The target is TsaE, a bacterial protein involved in making the tRNA modification threonylcarbamoyladenosine: MSTLKIESLDKIHEAAKEFIAGMDDRTVFAFYGPMGAGKTTFIKAICEELGVEDVINSPTFAIINEYRSDTTGELIYHFDFYRINKLSEAEDIGTEDYFYSGALCFIEWPEKIDELLPGDVVDVTISENPDGSRTVEVK

The starting binder is a nanobody of 117 residues: QWQLVESGGGLVQAGGSLRLSCTASGFTLSDYSTGWYRQTAGNEREWVAFIFSVGYKRYADSVKGRFTISRDNAKNTVYLQMNSLKPEDTAVYYCAAWDGRTKEFSWGQGTPVTVSS

The site has two neighboring parts. On the helical side, the binder's CDR2 loop sets Phe52, Val54 and Tyr56 against a largely hydrophobic patch formed by target Lys17, Ile20, Ala21, Met23 and Leu50. Beside it, a target loop carrying Asp70, Thr71 and Thr72 leads into a strand at Glu74, and this stretch meets residues from the binder's framework, CDR2 and CDR3. Numbering runs sequentially along each chain, without an antibody scheme.

All the structures and outcomes here are computed predictions, and none is measured. Each step makes one substitution in the current lead, the best design so far, and is judged against it.

Step 1 is Y56F, in CDR2, and with it in place, predicted binding falls. Tyr56 rests against target Ile20, Met23 and Leu50. Phenylalanine keeps the ring and drops only the hydroxyl, but the model cannot place this variant with confidence, so the contacts offer no explanation.

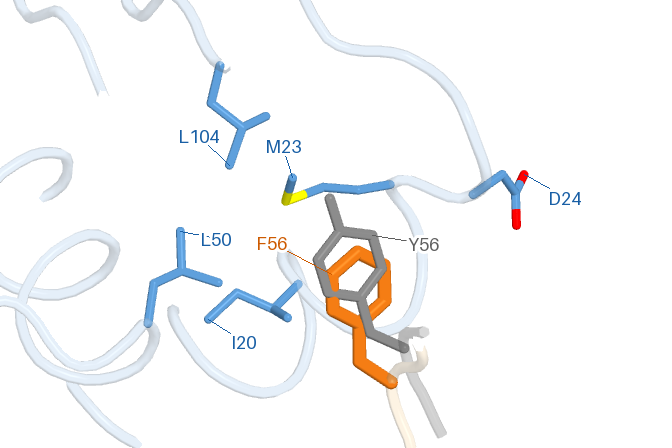
Y56F near target Ile20, Met23 and Leu50, with the old side chain in gray, the new one in orange and the target's residues in blue. In every panel, a dashed line is a polar contact in that particular model; the text follows the consensus of the predictions, so the two can differ.

Step 2, F105I in CDR3, likely disfavors complex formation. Phe105 lies against Thr71 in the target loop. A branched isoleucine may cover that threonine less well than a flat ring does, though there is no reliable structure of the variant to check.

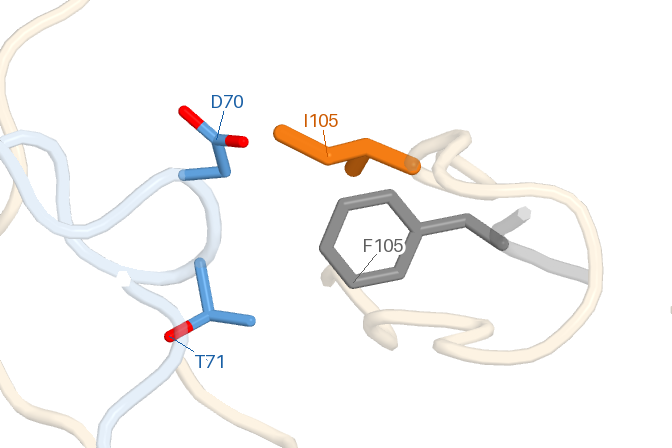
F105I beside target Asp70 and Thr71.

Step 3 is F52W, in CDR2, and per the model, binding moves upward. Phe52 touches target Leu50. Trp52 keeps that contact, reaches target Thr72 and forms a hydrogen bond to the backbone of target Glu49, while the binder's Tyr56 picks up target Asp24. The indole probably helps by spanning both parts of the site and offering an NH donor that phenylalanine lacks. This variant becomes the current lead.

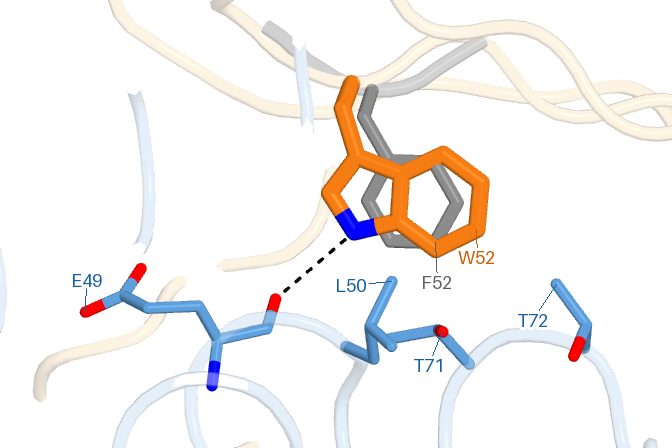
F52W among target Glu49, Leu50, Thr71 and Thr72.

Step 4, R58H in CDR2, is predicted to be strongly affinity-reducing. Arg58 forms a salt bridge with target Glu74. Histidine is shorter and mostly uncharged at neutral pH, so it plausibly cannot maintain that pairing, although the variant's placement is uncertain. Arg58 stays.

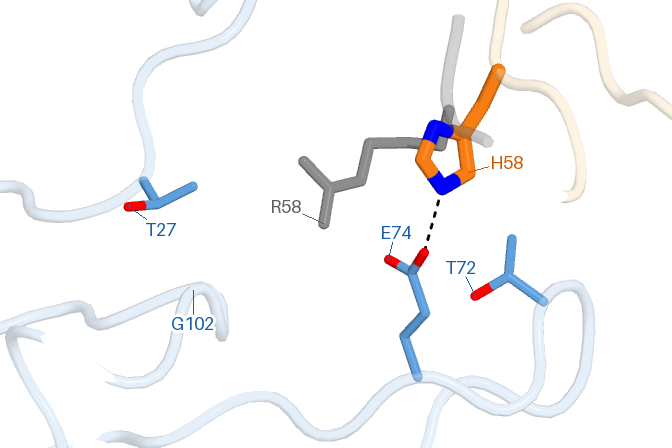
R58H with target Thr27, Thr72, Glu74 and Gly102.

Step 5 adds Y56L to the binder, which is expected to make binding much weaker. In the current lead, Tyr56 spreads across target Ile20, Met23, Asp24 and Leu50. The leucine variant yields no trustworthy pose, but one reading is that this patch needs the breadth of a ring as well as hydrophobicity. The lead keeps its tyrosine.

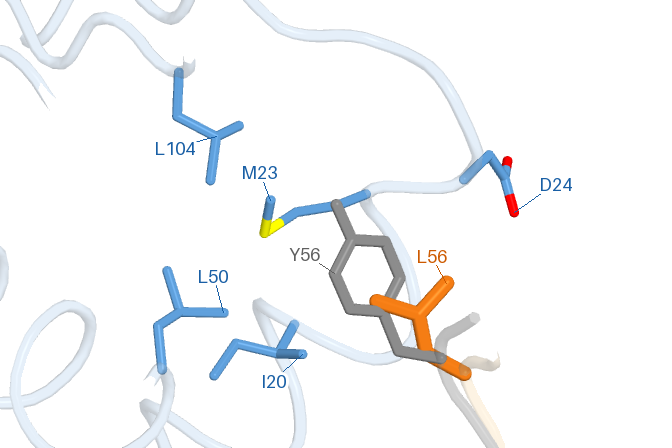
Y56L near target Ile20, Met23, Asp24 and Leu50.

Step 6 puts F50W into CDR2, and predicted binding rises sharply. The binder's Phe50 sits against target Thr71 and Thr72. Trp50 preserves that packing and adds a hydrogen bond to Thr71, while Tyr56 gives up its contact with target Asp24. Threonine presents both a methyl group and a hydroxyl, so a broad ring with its own donor seems a natural partner. F50W is carried forward along with F52W.

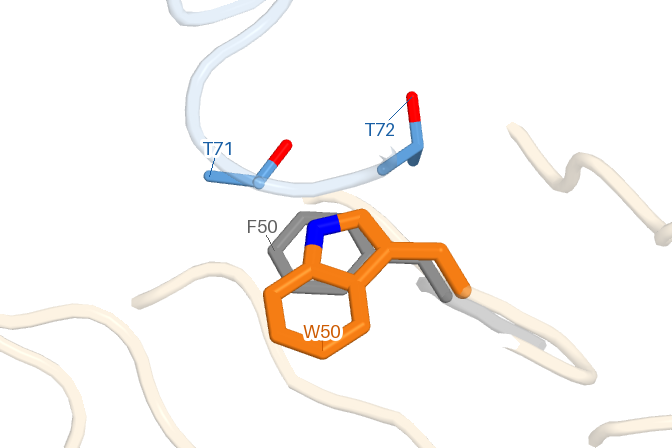
F50W beside target Thr71 and Thr72.

Step 7, S33D in CDR1, likely favors complex formation. Ser33 only grazes target Thr71, and Asp33 only grazes target Glu49. These contacts do not account for the gain, especially as aspartate and glutamate are both negatively charged. S33D joins the two tryptophans in the current lead.

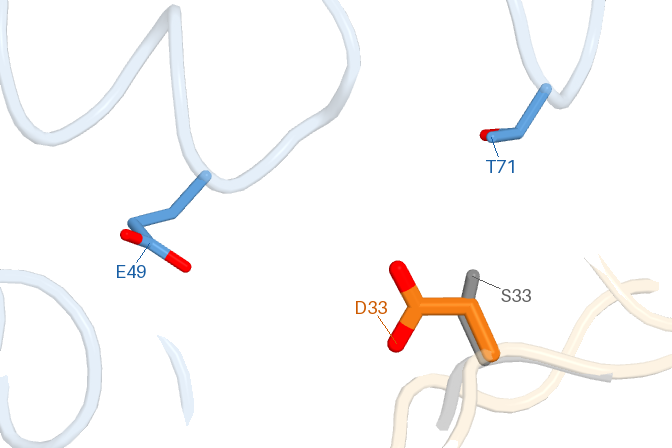
S33D with target Glu49 and Thr71.

Step 8 is V54I, in CDR2, and modelled binding moves downward relative to the current lead. Valine and isoleucine both contact Lys17, Ile20 and Ala21 on a target helix. The extra carbon finds no new partner and may crowd a snug fit, though the unchanged contacts leave the cause open. Val54 stays.

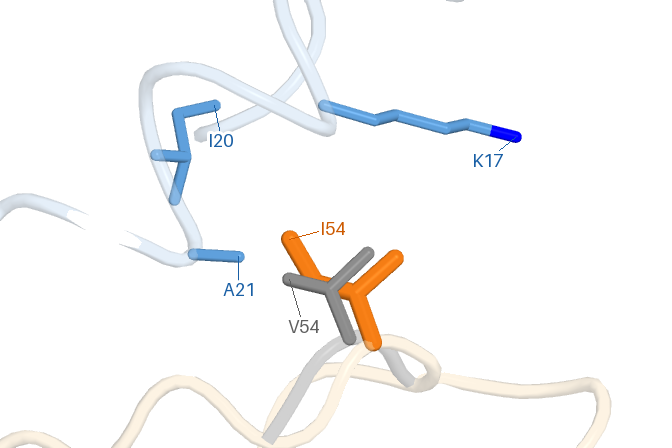
V54I against target Lys17, Ile20 and Ala21.

Step 9, W52M, comes out of the computation as strongly affinity-reducing. Methionine still touches target Leu50 and now reaches Ile20, but it loses the tryptophan's contact with target Thr72 and its hydrogen bond to the Glu49 backbone. The bond from the binder's Trp50 to target Thr71 disappears too. A flexible chain with no donor apparently cannot replace the rigid indole, and Trp52 is retained.

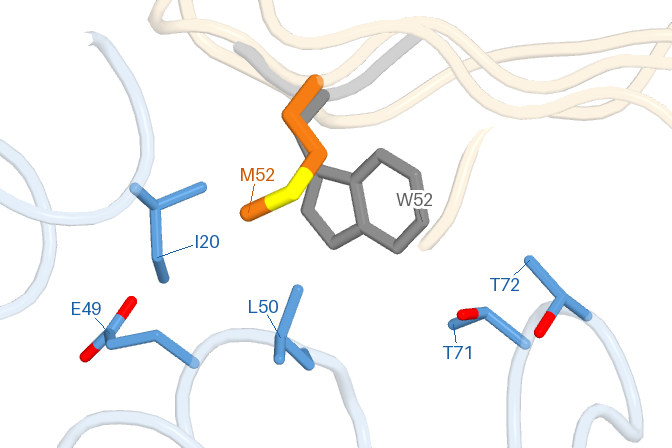
W52M among target Ile20, Glu49, Leu50, Thr71 and Thr72.

Step 10 introduces W98L in CDR3, which should, by the prediction, make binding far weaker. Trp98 covers target Asp70 and Thr71, whereas the smaller leucine hardly reaches Thr71. That threonine also loses its hydrogen bond from the binder's Trp50 and its packing against Phe105. This suggests that the aromatic residues around the target loop support one another, and the lead keeps Trp98.

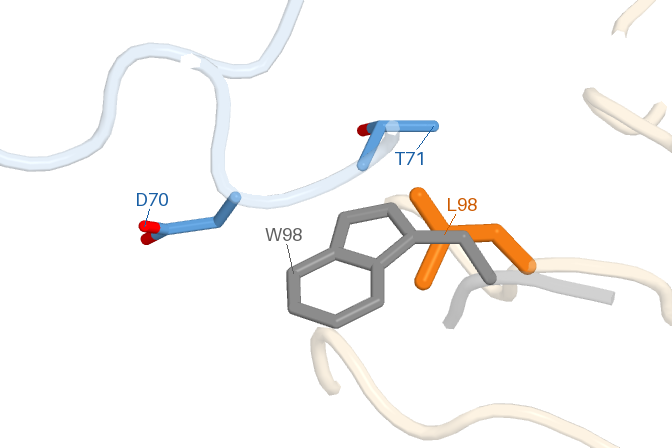
W98L beside target Asp70 and Thr71.

Step 11 is F105Y, and with it in place, computed binding falls steeply. Tyr105 lies against target Thr71 as phenylalanine does and adds hydrogen bonds to the backbone of Asp70 and Thr71, but the binder's Trp50 loses its own bond to Thr71. Accommodating the hydroxyl may shift the fit around the loop, so new hydrogen bonds need not be a net gain. Phe105 stays.

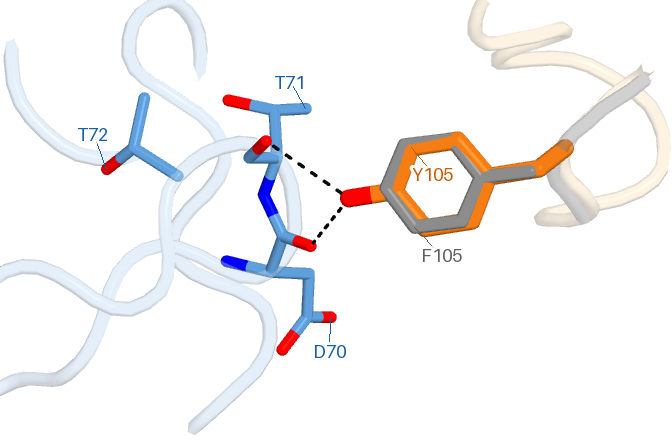
F105Y with target Asp70, Thr71 and Thr72.

Step 12, Y56M, likely disfavors complex formation by a wide margin. Methionine holds on to target Ile20 and Met23 but loses Leu50. The binder's Arg58 gains packing against target Glu74 and Leu104 while losing a hydrogen bond that it makes in the lead to the backbone of target Gly102. The bond between Trp50 and target Thr71 also goes. The ring at binder position 56 may help set the angle of the whole interface, and it remains in the lead.

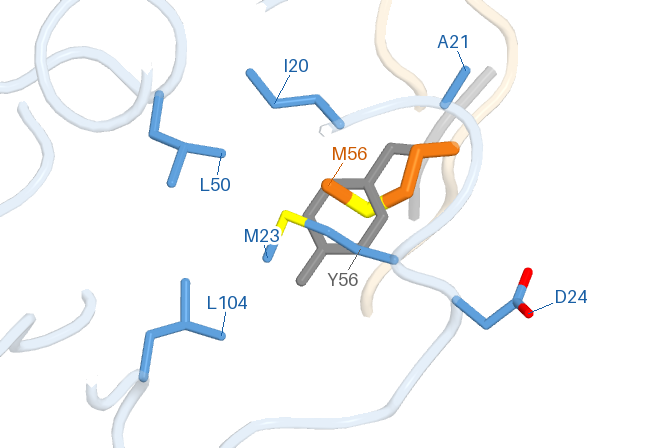
Y56M near target Ile20, Met23, Leu50 and Leu104.

Step 13 is W50L, and per the model, binding moves far downward. Leucine at binder position 50 touches only target Thr72, giving up both the packing and the hydrogen bond that tryptophan has with Thr71. As with the earlier phenylalanine, the indole's advantage probably lies in its size and its NH, though these variants do not separate the two. Trp50 stays.

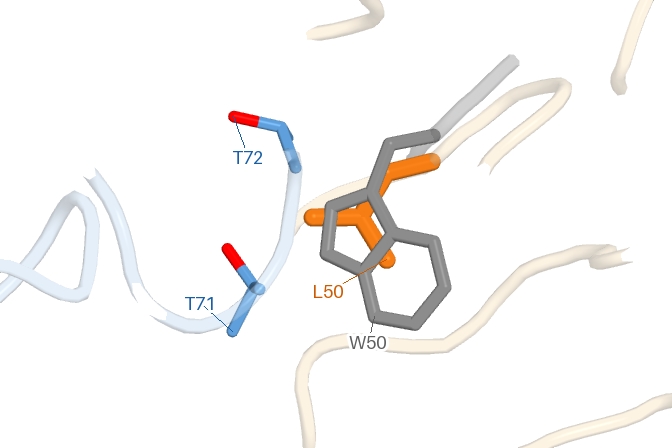
W50L beside target Thr71 and Thr72.

Step 14, V54W, is classed by the prediction as strongly affinity-reducing. Tryptophan retains valine's contacts with target Lys17 and Ile20 but loses Ala21. The binder's Tyr56 moves onto Ala21 and off target Met23 and Leu50, and Arg58 loses its bond to target Gly102. Together with V54I, this suggests there is little spare room against the helix, so added bulk displaces the neighbors. The lead keeps Val54.

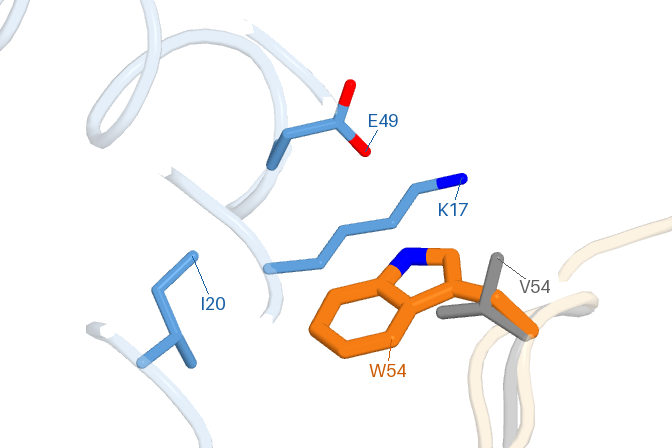
V54W near target Lys17, Ile20 and Glu49, with the old binder laid onto the new pose.

Step 15 adds R58Q, which is expected to weaken binding greatly. Arg58 pairs with target Glu74 and donates a hydrogen bond to the Gly102 backbone. Glutamine does neither and merely brushes target Thr72 and Glu74. Polarity alone seems insufficient without arginine's charge and reach, and the substitution is dropped.

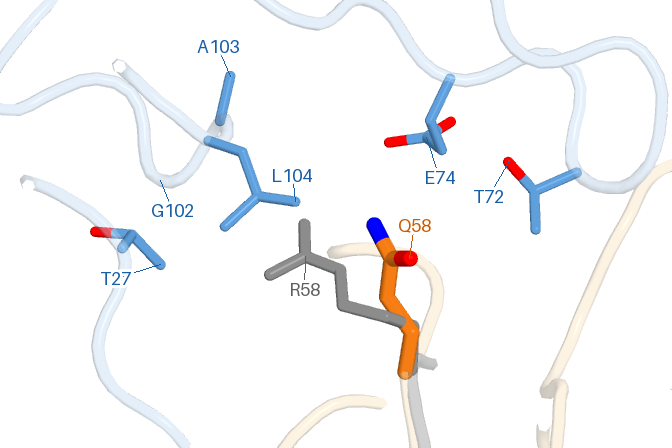
R58Q with target Thr72, Glu74, Gly102 and nearby residues.

Step 16 puts R58T in place, and predicted binding falls a long way. Threonine makes only glancing contact with target Thr72 and Glu74, and both the salt bridge and the bond to target Gly102 are gone. Like histidine and glutamine, it probably fails to carry a positive charge out to Glu74. Arg58 stays.

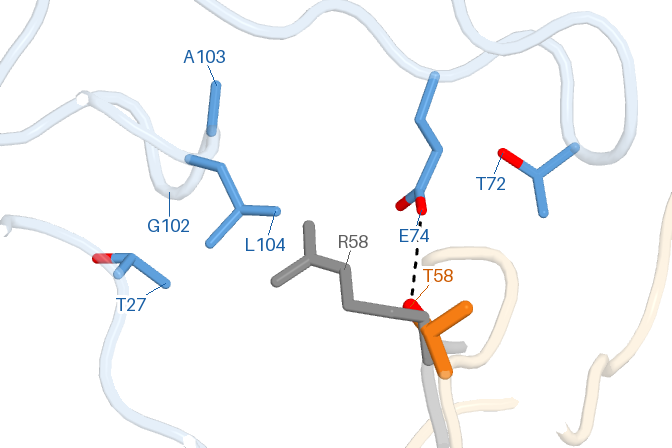
R58T near target Thr27, Thr72, Glu74 and Gly102.

Step 17, F105R, likely disfavors complex formation heavily. The phenyl ring against target Thr71 gives way to a long, charged chain, and the model settles on no dependable arrangement. The contacts cannot show why, but alongside isoleucine and tyrosine, the result points to a preference for a plain nonpolar ring. The lead is unchanged.

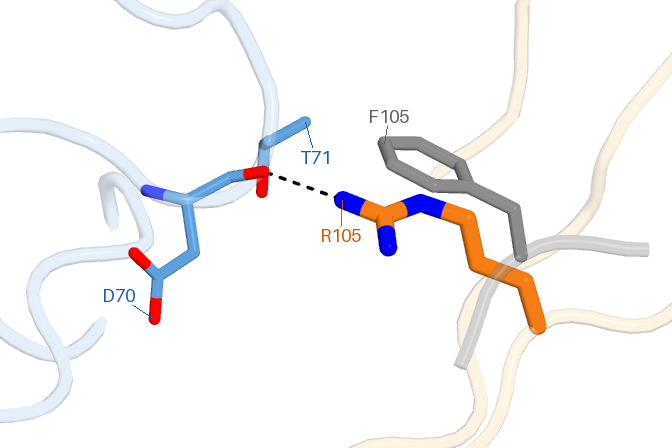
F105R beside target Asp70 and Thr71.

Step 18 repeats Y56F, now on the current lead, and modelled binding moves neither clearly up nor down. Phe56 keeps tyrosine's contacts with target Ile20, Met23 and Leu50 and also touches Leu104. Here the ring appears to do the work, with the hydroxyl dispensable. The same substitution fares worse in the starting design, a reminder that a predicted effect can depend on the rest of the binder. With nothing gained, Tyr56 stays.

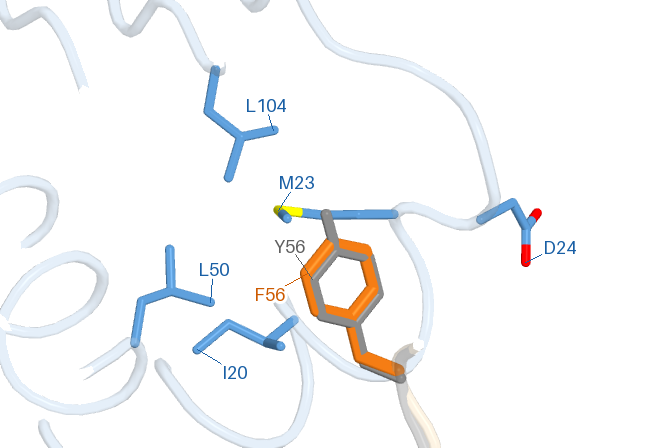
Y56F among target Ile20, Met23, Asp24, Leu50 and Leu104.

The best design of the series carries S33D, F50W and F52W: QWQLVESGGGLVQAGGSLRLSCTASGFTLSDYDTGWYRQTAGNEREWVAWIWSVGYKRYADSVKGRFTISRDNAKNTVYLQMNSLKPEDTAVYYCAAWDGRTKEFSWGQGTPVTVSS

It ranks far above the start in predicted binding, and its interface is modelled with confidence.

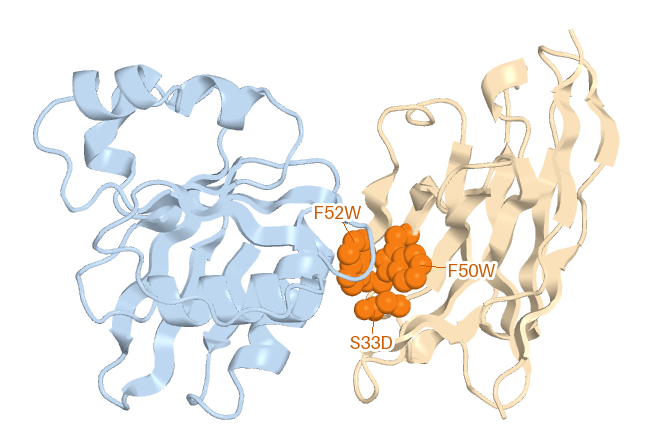
The whole final complex, with the target in pale blue, the binder in pale orange and the side chains that differ from the start as orange spheres.

So what does TsaE want from a binder? Around the target's Thr71 loop, the predictions favor an aromatic cluster: Trp50 to pack and form a hydrogen bond, Trp98 to cover target Asp70 and Thr71, and phenylalanine at position 105. They also favor Trp52, which links target Thr72 to the helix bearing Glu49 and Leu50. On the helical patch, they prefer a compact valine at binder position 54 and a ring at 56, where tyrosine and phenylalanine do about equally well in the best design. At 58 they favor arginine, which reaches both target Glu74 and the Gly102 backbone.

Aspartate is preferred to serine at binder position 33, for reasons the contacts leave unclear. The best design also has framework Tyr37 hydrogen-bonded to the backbone of target Thr71, framework Trp47 against target Thr72 and Glu74, and CDR3 Lys103 in a salt bridge with target Glu53, though no step tests these positions.

The predictions argue against replacing the binder's interface rings with aliphatic side chains, enlarging position 54, putting a shorter, neutral residue at 58, or adding a hydroxyl or a positive charge at 105. Several of the largest predicted losses also break contacts elsewhere, most often the hydrogen bond from Trp50 to target Thr71, so the favored side chains are those that fit their own spot and leave their neighbors in place.